The target was a SlyX family protein from Myxococcus, or possibly one domain of it. Its site was a helical surface where acidic side chains and glutamines lay among tyrosines and other hydrophobic residues.

Target sequence: MGPMDESRITELELRYMQQQETLQELSDVLYQQQRVIEALRVELDLLKKKLEAEPGLVDARQQERPPHY

Starting minibinder, 82 residues: MRERRRFRRRLVAFARAVAETGARIVRRQQRANTPESPAIIRRVLGKMRSFLDRIERFASPEDQRLARPLVERAIAELEAAL

Backbone model:
């Protein structure tokens, strides 16, 4: 293998290392975004449970005085 | 839980690839011993250290225990041979 071929291989290997760094950066961002989505889902579920527990407040005020007539 | 396992697998795969490729480049440059070789070796070791810094910032301690040794050992072996 000649010196020119070894130089080309080294350049390809440097590009490969740079690509691995870029893929790791993207993998980090993806993971952090997935964690944010999960946290938002948890907060949304809590909000939904609160609404399910409280719909009676509005309905209870409307039902509190049934008609006597 | 599935997302964590996928992240861990990618991290280990990237760490192994960085360590193996970095070692190949450094050993080739040591053999070639050109005027450019010291700069290329320094650049490669710098990239490997940058990868470690990123693991430390974004990976859990558990994931770090799996990925860091792959790169750290490679750096230590290469520097000892310089």
């Amino acid at each position: 293998m000649g010196p020119m071929d070894e130089s080309r291989i080294t350049e390809l290997e440097l590009r490969y290392m740079q690509q691995q760094e870029t893929l790791q950066e993207l993998s980090d961002v993806l993971y952090q975004q997935q964690r944010v989505i999960e946290a938002l889902r948890v907060e949304l579920d809590l909000l939904k449970k609160k609404l399910e527990a409280e719909p009676g407040l509005v309905d209870a005020r409307q039902q509190e005085r049934p008609p006597h007539y | 839980m599935r997302e964590r396992r996928r992240f861990r697998r990618r991290l280990v795969a990237f760490a192994r690839a960085v360590a193996e490729t970095g070692a190949r480049i450094v050993r080739r440059q040591q053999r070639a011993n050109t005027p450019e070789s010291p700069a290329i070796i320094r650049r490669v070791l710098g990239k490997m250290r940058s990868f470690l810094d990123r693991i430390e910032r974004f990976a859990s301690p558990e994931d770090q225990r799996l990925a860091r040794p792959l790169v750290e050992r490679a750096i230590a072996e290469l520097e000892a041979a310089l």

The binder met the site with its first and second helices. All structures were modelled, and each gain, loss or tie in binding was computed, not measured.

The first candidate was A17K+R24L, in the first helix. A17 had rested against target Y16 and Q20, and R24 had formed a salt bridge with target E13. The pair was predicted to render the binder far less potent than the start. No reliable pose emerged, but crowding at position 17 and the lost charge pair were both plausible causes.

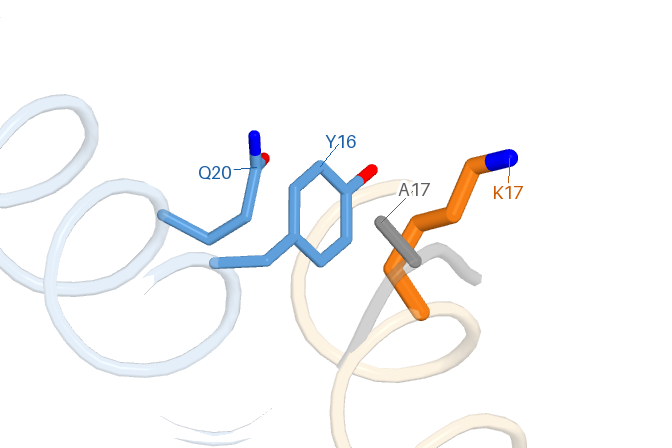
A17K beside target Y16 and Q20, with the old side chain gray, the new one orange and target residues blue. Here and below, any dashes link polar atoms that lie close in one sampled model; a bond that most other predictions lack is treated as absent in the text.

R24Y changed only the arginine paired with target E13. After this replacement, the binder was expected to bind far more loosely. Its placement was uncertain, but tyrosine carries no positive charge, which suggested that the salt bridge mattered.

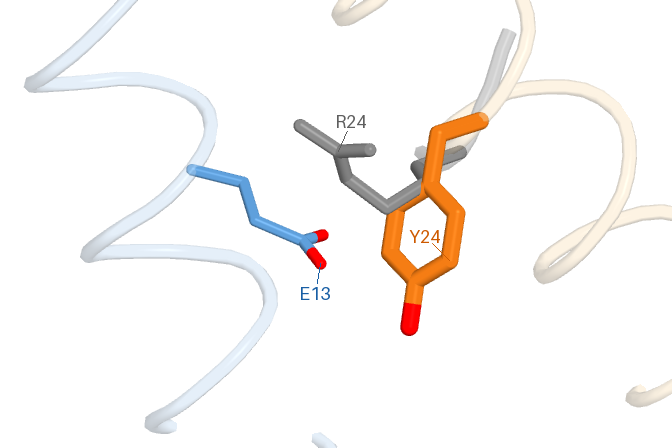
R24Y beside target E13.

In I25R+R28S+K47E, I25 had touched target E13, L14 and M17, R28 had met target I9 and paired with E13, and K47 had bonded to target Q18 and E21. The combination was predicted to be highly detrimental to binding. It gave no dependable pose; removing salt bridges and placing an acid near target E21 may both have hurt.

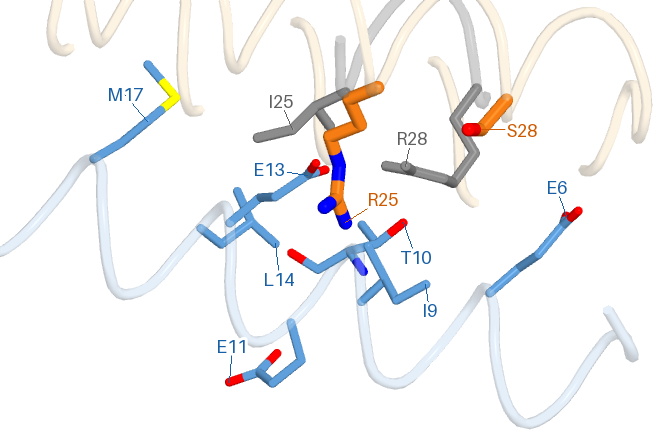
I25R+R28S, laid onto the earlier design's pose, near target I9, E13, L14 and M17.

R4E+R10I+V18S altered the first helix, where R4 had leaned on target Y31, R10 had hydrogen-bonded to target S27, and V18 had grazed target M17 and Q20. The variant's predicted grip loosened. Without a trustworthy pose, the contacts offered no explanation.

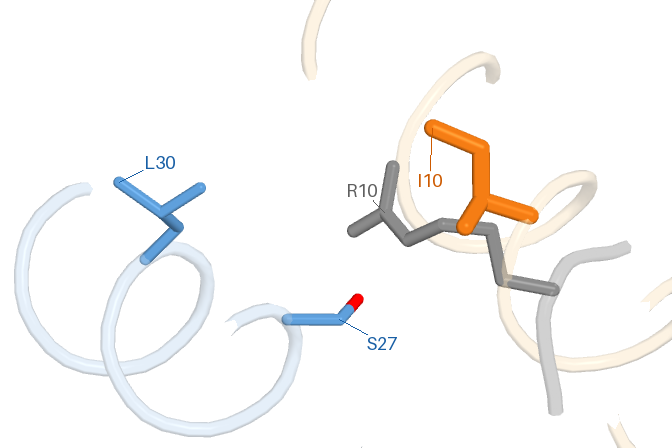
R10I beside target S27 and L30.

R10M replaced just the arginine bonded to target S27. It was predicted to render the binder less potent than the best design so far, still the start. Methionine only brushed S27, so the missing polar contact was a likely cause.

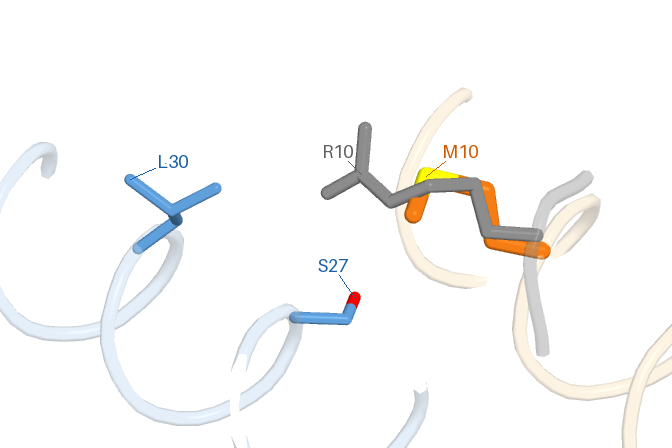
R10M beside target S27 and L30.

A17S added a hydroxyl to the side chain facing target Y16 and Q20. Afterward the binder was expected to bind about as before, and the replacement was not kept. Serine hydrogen-bonded to Y16 but no longer packed against Q20, apparently an even trade.

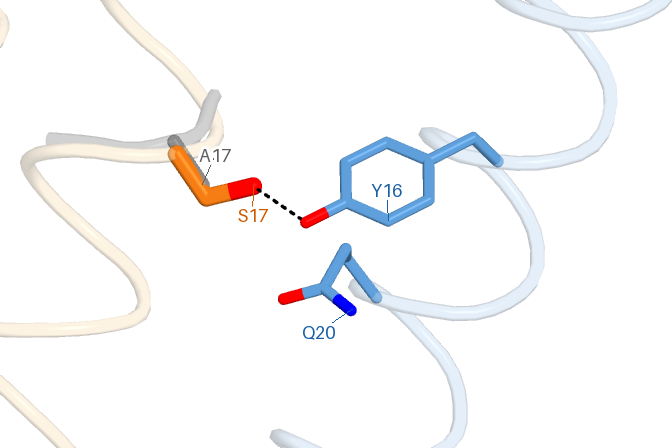
A17S beside target Y16 and Q20.

E3S+R24L+R54K spanned both helices. E3 had touched target Q34, R24 had paired with target E13, and R54 had lain against target E25 while pairing with D28. The set was predicted to harm binding severely. No pose was convincing. Losing R24 fitted the earlier results, though its share could not be separated.

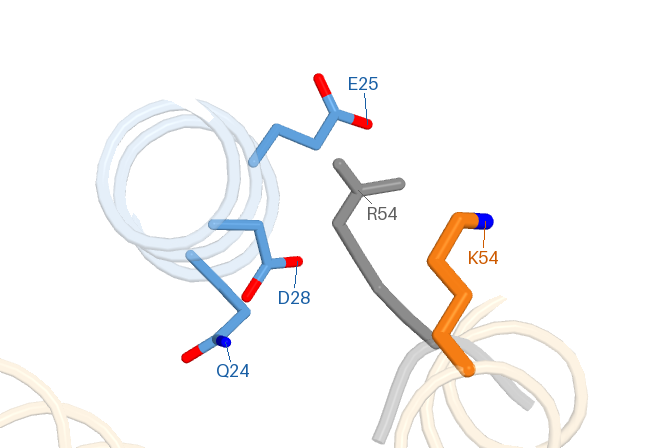
R54K, laid onto the earlier design's pose, near target Q24, E25 and D28.

E3L+F7H changed the beginning of the first helix, where E3 had met target Q34 and F7 had covered target S27, D28 and Y31. The modelled grip tightened, making this the best design so far. L3 kept the Q34 contact, while H7 stayed against Y31 and hydrogen-bonded to D28. A polar ring may suit that acidic neighbor better, although neither replacement was tested alone.

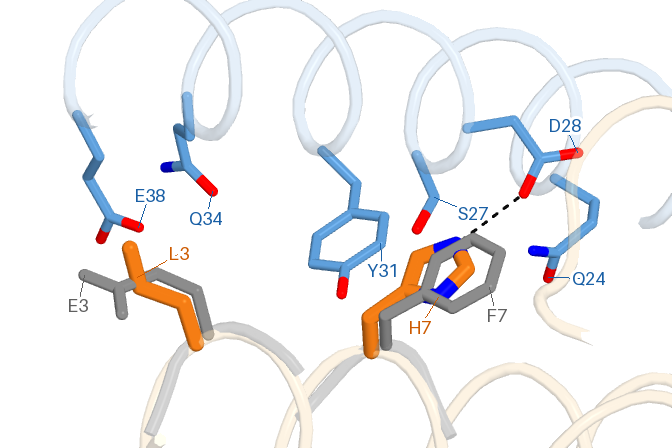
E3L+F7H near target S27, D28, Y31 and Q34.

On that background, V18N replaced a valine that had only skimmed target M17 and Q20. It was expected to leave the binder less potent. Asparagine did pack against M17, but partly burying an amide without a hydrogen-bond partner may have cost more than it returned.

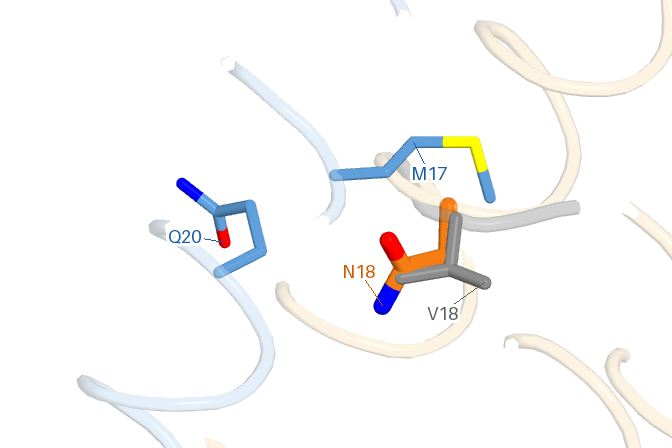
V18N beside target M17 and Q20.

In F14I+R24Y+F58W, F14 had rested on target Q20 and Q24, R24 had paired with target E13, and F58 had touched target D28. After these replacements, the binder was predicted to bind much more loosely. It could not be placed reliably. R24Y had been damaging alone, so the result said little about the other two.

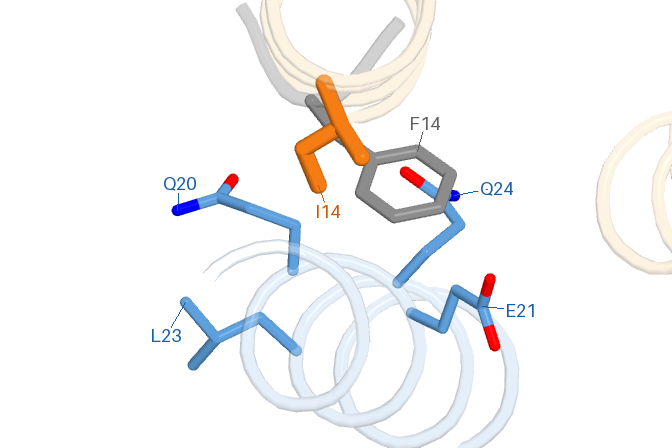
F14I near target Q20, E21, L23 and Q24.

L3S+R10Y replaced the leucine on target Q34 and an arginine by then only loosely touching target L23, Q24 and S27. The pair was predicted to be detrimental to binding. S3 contacted target Y31 and Q34, Y10 merely grazed S27, and binder F14 lost target Q20. Either less hydrophobic surface at position 3 or the missing arginine could have been responsible.

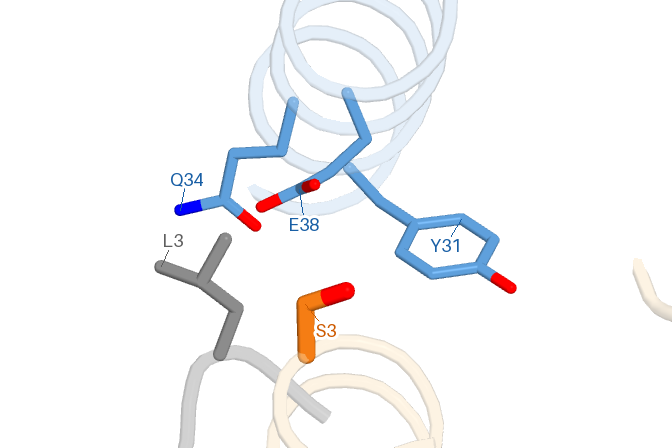
L3S near target Y31, Q34 and E38.

A17I enlarged the alanine lying against target Y16. The computed grip loosened. Isoleucine reached both Y16 and Q20 of the target, so added contact was no guarantee of improvement. Given that serine had been tolerated, the position probably preferred a small side chain.

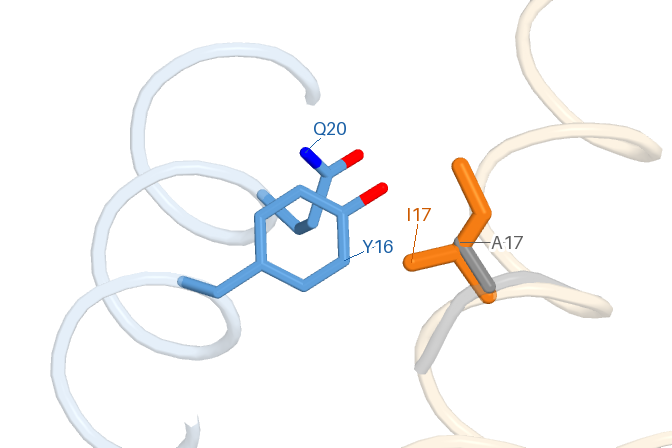
A17I beside target Y16 and Q20.

R43P put proline in the second helix, replacing an arginine that had leaned on target L14. It was predicted to render the binder more potent, and was carried forward with E3L+F7H. Proline made no lasting target contact. Elsewhere, binder R28 took over from binder Q29 in hydrogen-bonding to target T10, F51 reached target M17, and V18 met target Q20. Proline usually disturbs helices, and here it may have helped indirectly by reseating the binder.

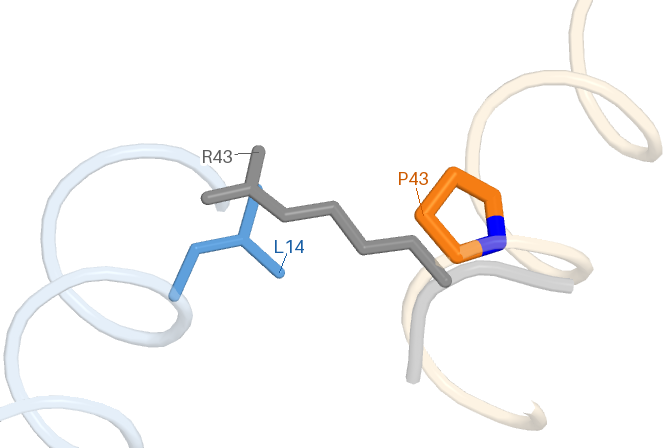
R43P beside target L14.

In R4L+F51Y, R4 had lain on target Y31, and F51, in the second helix, on target M17 and E21. The resulting binder was predicted to bind more loosely. Both positions kept their partners and Y51 added a hydrogen bond to E21, but binder F58 lost target D28 and Q32, and V18 lost target Q20. Those losses may have outweighed the new bond.

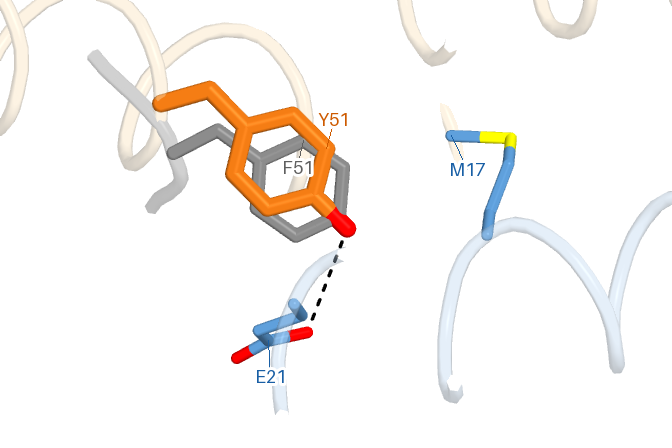
F51Y beside target M17 and E21.

L3V+R31K+F58N involved both ends of the site. L3 had touched target Y31 and Q34, R31 had formed a salt bridge with target E6, and F58 had rested on target D28 and Q32. The set was predicted to benefit binding, and all three were kept. V3 retained its partners, K31 had no stable contact, and N58 hydrogen-bonded to D28. An amide plausibly suited that acid better than a phenyl ring, but no candidate isolated it.

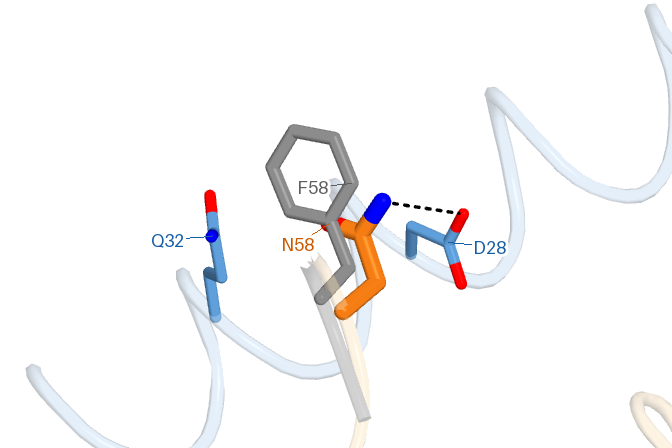
F58N beside target D28 and Q32.

R10P+I25L changed the first helix, where R10 by then hydrogen-bonded to target Q20 and I25 lay against target E13. The predicted grip loosened sharply. No credible pose was found. Proline could not supply arginine's hydrogen bond and may have distorted the helix within the interface, though leucine's different shape could also have contributed.

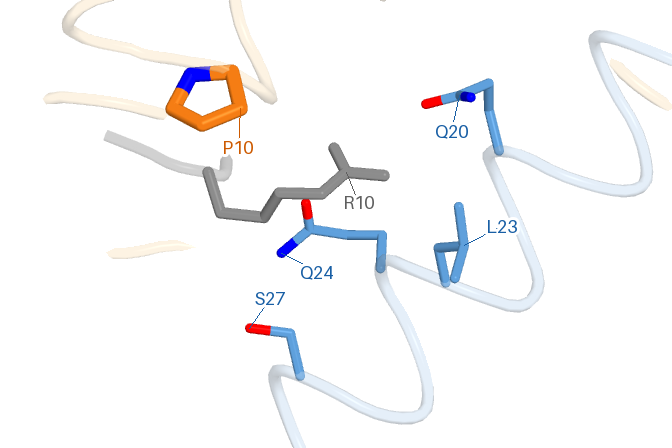
R10P near target Q20, L23, Q24 and S27.

The best design overall was therefore E3V+F7H+R31K+R43P+F58N, predicted to bind far better than the start and modelled with a confident interface.

Its sequence: MRVRRRHRRRLVAFARAVAETGARIVRRQQKANTPESPAIIRPVLGKMRSFLDRIERNASPEDQRLARPLVERAIAELEAAL

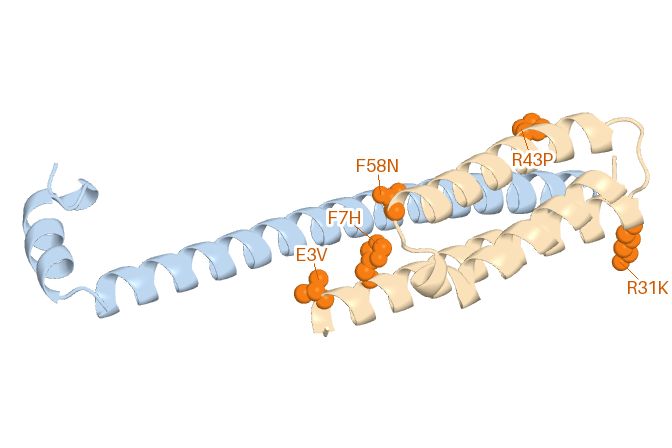
The whole final complex, with the target pale blue, the binder pale orange and side chains that differ from the start as orange spheres.

The predictions favored a binder that answered the target's acids with positive charges: R24 and R28 near target E13, K47 at target E21, and R54 at target D28. Of these, only R24 was tested alone, and it appeared important even though it was not among the final model's contacts. Between the charges, binder F14 lay across target Q20, E21 and Q24, while V18, T21, V44 and F51 gathered around target M17. The models preferred a small residue at binder position 17, valine over asparagine at 18, and arginine at 10.

Around target D28 and Y31, the favored designs had hydrogen-bonding side chains at binder positions 7 and 58 and an aliphatic one at 3, although that evidence came from combined replacements. Proline was favored at 43, which gave no license to use it elsewhere. The predictions argued against stripping the basic residues facing target E13, adding bulk at 17, replacing R10, or assuming that an extra contact or hydrogen bond would improve a design.